User: A leucine on a loop of the target, a MaoC-like domain-containing protein from Actinomycetes, sits among several side chains of this 94-residue minibinder. What else holds the two together?

Target sequence: MRYAEDYEQGRTYELGSYRVTEQEIAEFGRRFDPQPYHVDPGQAEDSLFQGLVASGWHTCAMFMRLYVDTLLDGAAVEGSPGVDELRWLRPVRPGDVLTGRLTVAGVTPSLTRPDCATLHKRGELTDAEGNQVMRLTLYSMFRRRPSA

Starting binder: GRRERHAALLARLRAAGPAATDALTALDWMVAGLPPSTEEDIEDLGEALVRVVAEGESEDVFIDSPVMRRHLPNPTPAEREAYRESLRTLKRAY

Predicted starting complex, target first:
Amino acid sequence: MRYAEDYEQGRTYELGSYRVTEQEIAEFGRRFDPQPYHVDPGQAEDSLFQGLVASGWHTCAMFMRLYVDTLLDGAAVEGSPGVDELRWLRPVRPGDVLTGRLTVAGVTPSLTRPDCATLHKRGELTDAEGNQVMRLTLYSMFRRRPSA
Amino acid sequence: GRRERHAALLARLRAAGPAATDALTALDWMVAGLPPSTEEDIEDLGEALVRVVAEGESEDVFIDSPVMRRHLPNPTPAEREAYRESLRTLKRAY
């Protein structure tokens, strides 16, 4: 079980990579963000993007999947009070491979749960050329290691 | 000590029911989104919480405490009211 103390402040964790498909872009778009340029390749060609692009909210979900699979599996996570400073910086297209990274920037002990602390983390996705496509600050509450 | 008084207050408020528990959660989440706080900062906020809730002092004792002035120096009226609402709920439950 990973506790709050098991995450090293200042360390950047590699979250692995996510391959983006046209099918999933359209599926997410139809369900959650049905703009023409997210769902219909023909209409997307006529858009300012000149082709199908993923919803920015979908790129957040891709980040979360990588984060869950690498750092939250087997962790004493108790939820999240939110995110800050979310920015979408480049379009994401079918065939892109996005690499996730997360840096632990700070820790606040919980005011009302003395057995918990909140980690302040900076997350990002980069494309195959190393360009940042999305970044955010993520807050996650974890149990602290039990006292002896 | 002040840690024991803070812990006792939290236990009493959680035993009072879900309204108090939700107000504690809301307060905790608002504080967690501020710049990082040290253990000592959280102990100071816990003492301010005891003063407001258990000793009946103004909600502004918490909101205008030294830690809060550092981390949230210019709260909007909505931010201030959100803290007041949680603290008032805790006072009623106490």

Model: That leucine is L111, contacted by binder H6, L27, I42 and F62. Binder D28 hydrogen-bonds to the same loop, binder positions 32 to 37 lie along neighbouring strands, and binder E39 forms a salt bridge with target R144. All structures and binding effects here are inferred by computation, not observed.

User: What does mutating the binder from A to Y at position 32 do?

Model: A32, in helix 2, rests against target T118 and makes a backbone hydrogen bond to target H120. The variant is a poorer predicted binder. It has no reliable docked arrangement, perhaps because a ring cannot fit where the backbone approaches so closely.

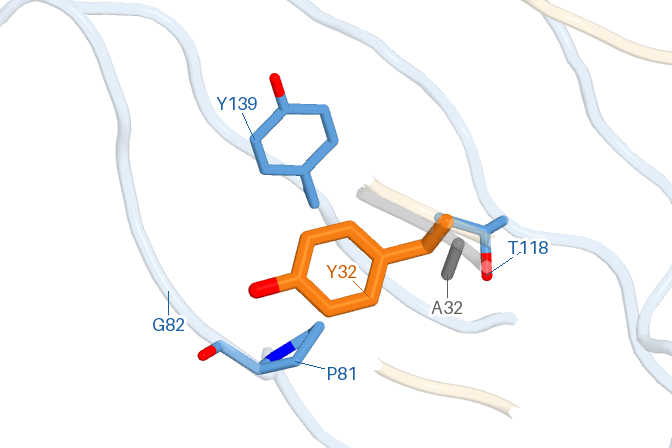
A to Y at position 32 beside target P81, T118 and Y139, with the old side chain gray, the new one orange and target residues blue. In every panel, a dashed line is a polar contact in that particular model; the text goes by what most predictions agree on, which may be fewer bonds.

User: And D to Q at position 28, with S to P at position 37?

Model: D28 hydrogen-bonds to target S110 and the backbone of target L111 and T112, while the backbone of S37 bonds to target T108. The pair is predicted to impair binding severely. The binder's placement becomes uncertain. Glutamine loses the charge and proline lacks a backbone NH, so either could be responsible.

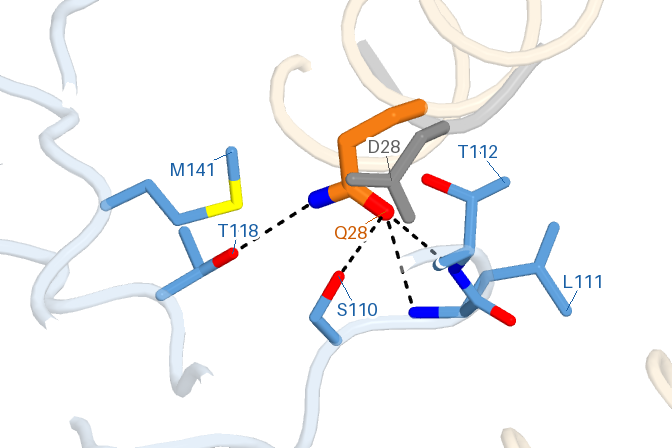
D to Q at position 28, with target S110, L111 and T112.

User: What about G to V at position 33, with T to L at position 38?

Model: G33 only grazes target D84 and Y139, and T38 grazes target P109. Predicted binding is essentially unchanged. V33 settles against target P81 and Y139 while L38 stays peripheral, so added contact need not bring a gain.

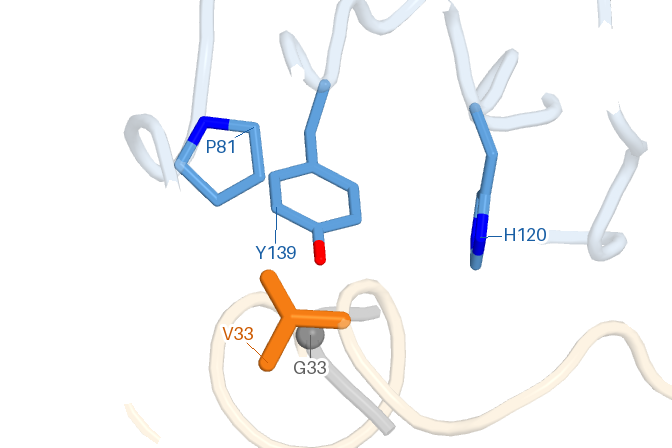
G to V at position 33, with target P81 and Y139.

User: P to L at position 36?

Model: P36, in the loop after helix 2, lies against target H120. Leucine is expected to hurt. No dependable complex emerges, possibly because the loop needs proline's rigidity.

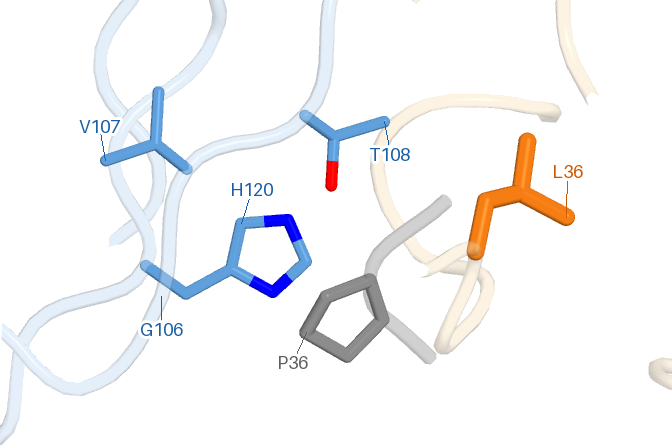
P to L at position 36, with target G106 and H120.

User: And the smaller P to A at position 36?

Model: This replaces the same ring against target H120, and it too gives a poorer predicted binder. The docking is again uncertain, which suggests that leucine's bulk is not the whole problem.

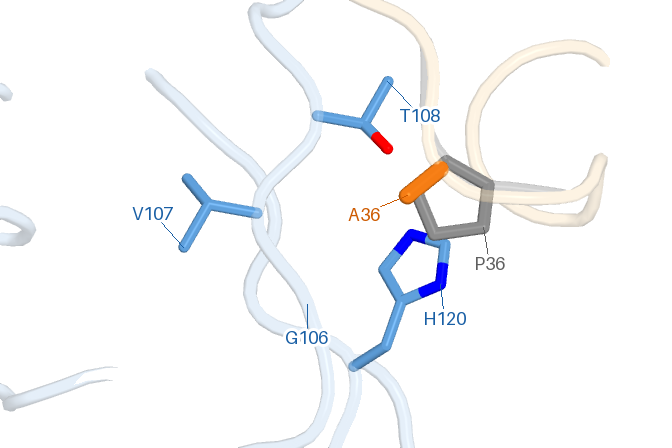
P to A at position 36, with target G106 and H120.

User: How does S to M at position 37 fare?

Model: Serine holds target T108 only through a backbone hydrogen bond. Methionine is predicted to improve binding. It keeps that bond and packs against T108, as binder I42 now does too, probably forming a small nonpolar cluster around the threonine's methyl group. This becomes the parent sequence.

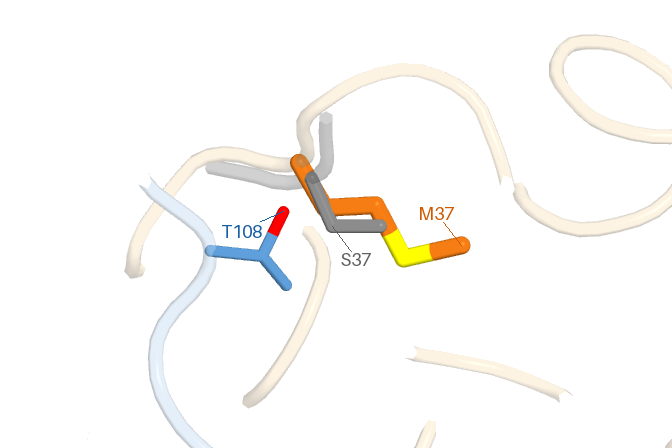
S to M at position 37, with target T108.

User: P to D at position 36?

Model: The parent's proline still leans on target H120. Aspartate is expected to hurt. It finds no lasting contact, and target T108 loses both its backbone bond to binder M37 and its packing with binder I42. Proline may therefore position the residues that follow it.

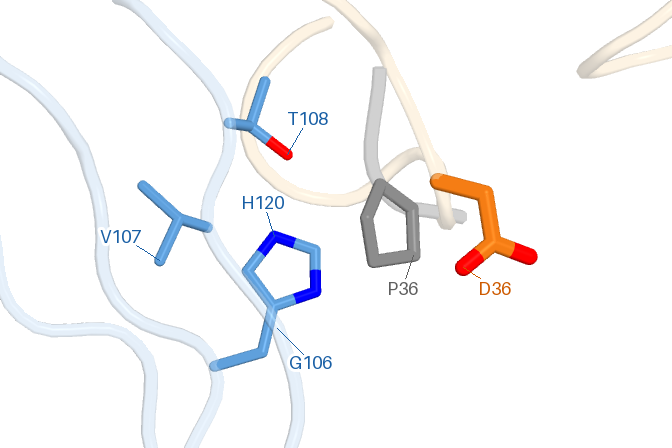
P to D at position 36, with target T108 and H120.

User: What about P to D at position 18, with A to P at position 19?

Model: Both sit early in helix 2, without steady contact with the target. The variant is a better predicted binder and becomes the parent sequence. Neither new residue engages the target, so contacts don't explain this. Aspartate followed by proline often starts a helix well, which might stabilize the binder, but their contributions cannot be separated.

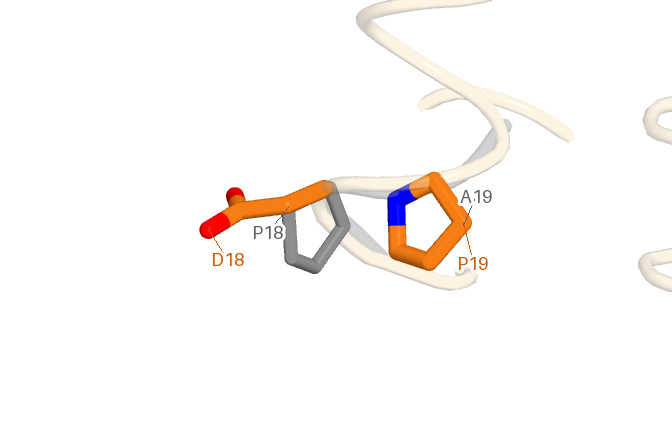
P to D at position 18 and A to P at position 19, with no target residue close enough to draw.

User: L to E at position 10?

Model: L10, on helix 1, packs against target T112 and P114. The mutation is predicted to impair binding sharply. Glutamate still touches T112, and binder D28 gains a hydrogen bond to it, but the P114 contact disappears. A charged group is probably a poor cover for that nonpolar ring.

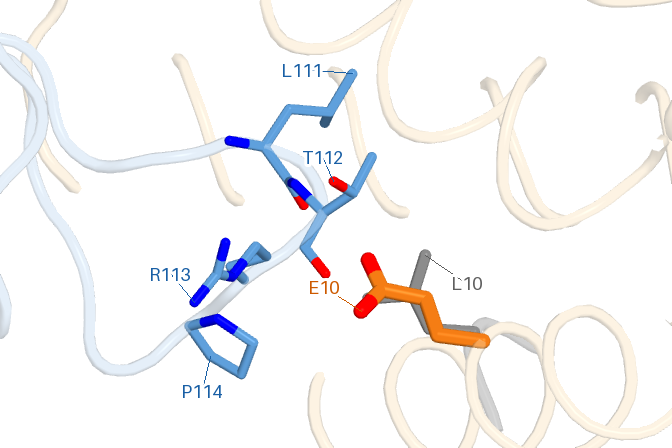
L to E at position 10, with target T112 and P114.

User: D to Y at position 28?

Model: The aspartate hydrogen-bonds to the target loop from S110 to T112. Tyrosine makes a poorer predicted binder. It packs against target P81, T112 and M141 and bonds to target T118, but gives up the loop hydrogen bonds. A compact carboxylate likely suits those hydroxyl and backbone NH groups better.

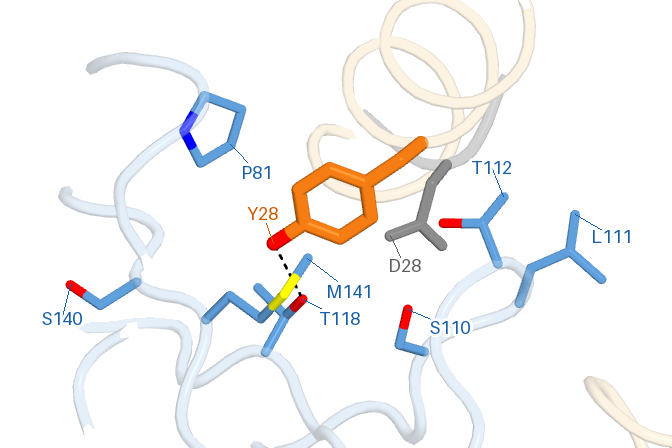
D to Y at position 28, with target S110, T112, T118 and M141.

User: M to N at position 37?

Model: M37 both packs against target T108 and bonds to it through the backbone. Asparagine is expected to hurt. The bond survives, but neither N37 nor binder I42 packs on T108, consistent with a short polar side chain undoing the cluster.

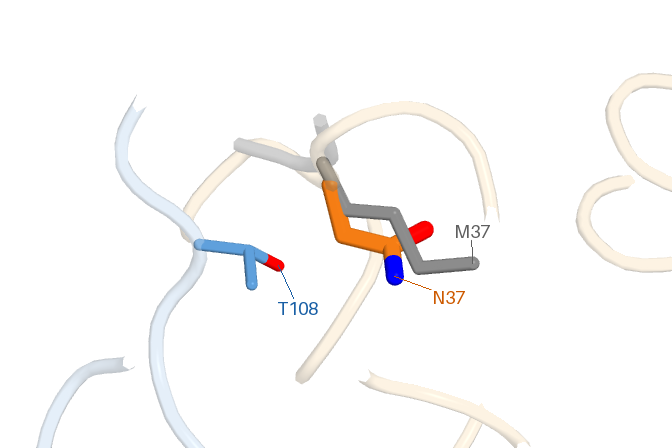
M to N at position 37, with target T108.

User: And M to Q at position 37?

Model: This swaps the methionine on target T108 for an amide of similar length. The result is a much poorer predicted binder. Glutamine keeps the bond and the packing, though binder I42 loses T108. Nonpolar character seems to matter more than reach, but the contacts don't explain why glutamine costs more than asparagine.

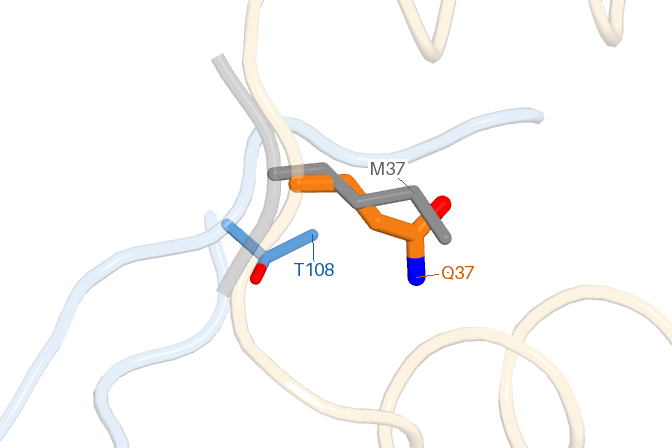
M to Q at position 37, with target T108.

User: P to Y at position 36?

Model: This removes the proline resting on target H120, and is predicted to impair binding greatly. Tyrosine lies against target A105 and G106 instead. As with the other replacements, losing proline's shape and backbone constraint is a plausible cause.

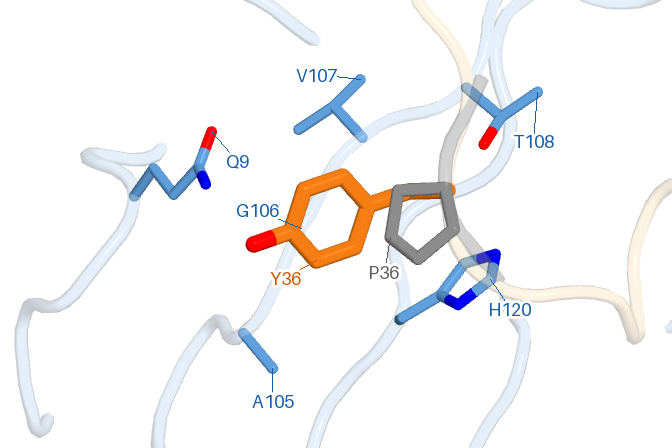
P to Y at position 36, with target A105, G106 and H120.

User: L to V at position 24, with L to Y at position 34?

Model: L24 packs against target T112, while L34 just brushes target H120. Together the mutations are expected to hurt considerably. V24 retains T112, and Y34 only skims H120 and target Y139. Binder D28 gains a bond to T112 and binder A32 reaches target P81, but binder I42 loses target T108. The binder may sit differently, though neither mutation can be singled out.

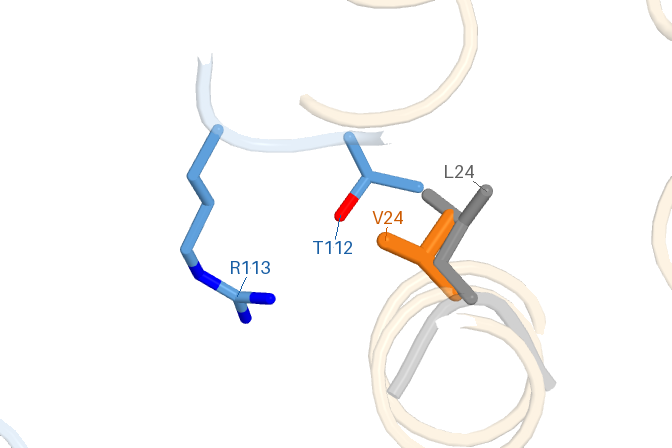
L to V at position 24, with target T112 and R113.

User: G to T at position 33?

Model: In this parent, the glycine makes only glancing contact with target Y139. Threonine is expected to help, and is carried forward into the parent sequence. It packs against target P81 and Y139, perhaps filling a gap. Valine made the same contacts without a gain, but with a second mutation and an earlier parent, so packing alone is an uncertain explanation.

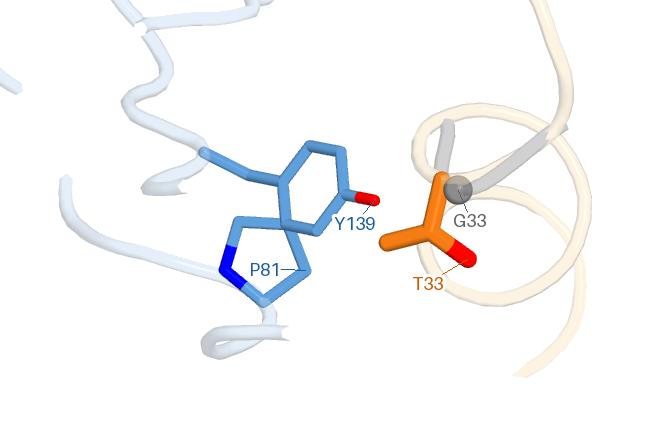
G to T at position 33, with target P81 and Y139.

User: P to Y at position 35?

Model: P35, in the loop, hardly reaches target T108 and H120. The variant is a far poorer predicted binder. Tyrosine's contacts are just as faint and don't account for the drop. This proline may also shape the loop.

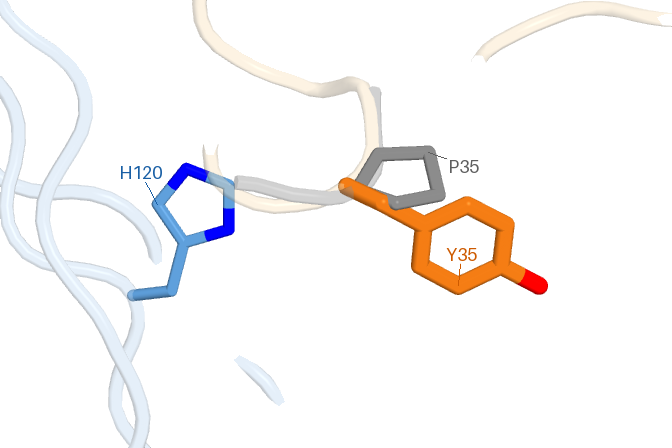
P to Y at position 35, with target H120.

User: R to Y at position 14, with T to V at position 21?

Model: R14 bonds to the backbone of target T112 but sits near the like charge of target R113, and T21 has no stable target contact. The pair is expected to make little difference. Y14 keeps that bond, adds another to T112 and removes the charge, while V21 stays clear. These apparent gains do not show in the outcome, so the parent stays.

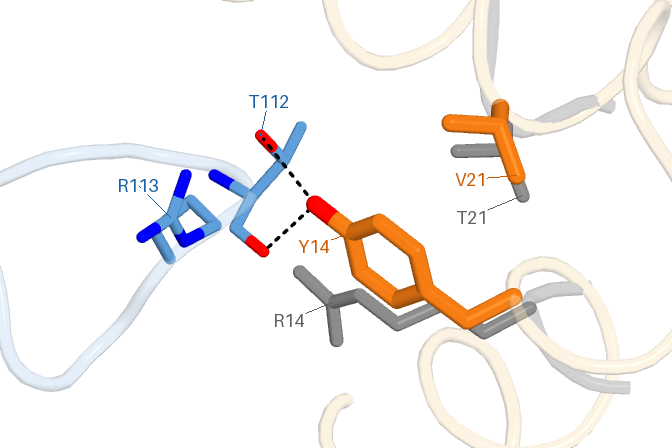
R to Y at position 14 and T to V at position 21, with target T112 and R113.

User: G to S at position 1?

Model: This terminal glycine has no persistent contact with the target. Predicted binding stays about level. Serine makes no contact either, and is not kept.

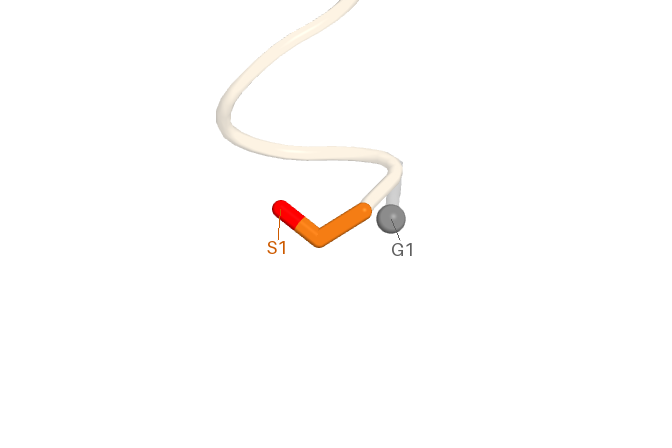
G to S at position 1, with no target residue close enough to draw.

User: Which design comes out best, and what does this target want?

Model: The best carries P to D at position 18, A to P at position 19, G to T at position 33 and S to M at position 37. It is a far better predicted binder than the start, with a confidently modelled interface.

Final binder: GRRERHAALLARLRAAGDPATDALTALDWMVATLPPMTEEDIEDLGEALVRVVAEGESEDVFIDSPVMRRHLPNPTPAEREAYRESLRTLKRAY

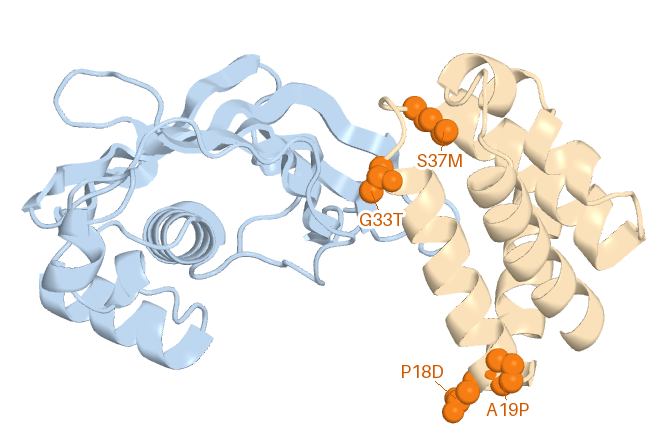
The whole final complex, with the target pale blue, the binder pale orange and side chains that differ from the start as orange spheres.

At the target loop from S110 to P114, the predictions favor a compact hydrogen-bond acceptor at binder position 28, as in D28, and a nonpolar residue like binder L10 over P114. Binder H6, L27, I42 and F62 surround target L111 and binder E39 pairs with target R144, though these positions are never varied.

Along the strands, they favor a small binder residue at 32, prolines at 35 and 36, methionine at 37 against target T108, and threonine at 33 against target P81 and Y139. Away from the interface, they favor binder D18 and P19 as a pair. They disfavor tyrosine at binder positions 28 and 32, glutamate at 10, polar amides at 37, and replacing either of those loop prolines.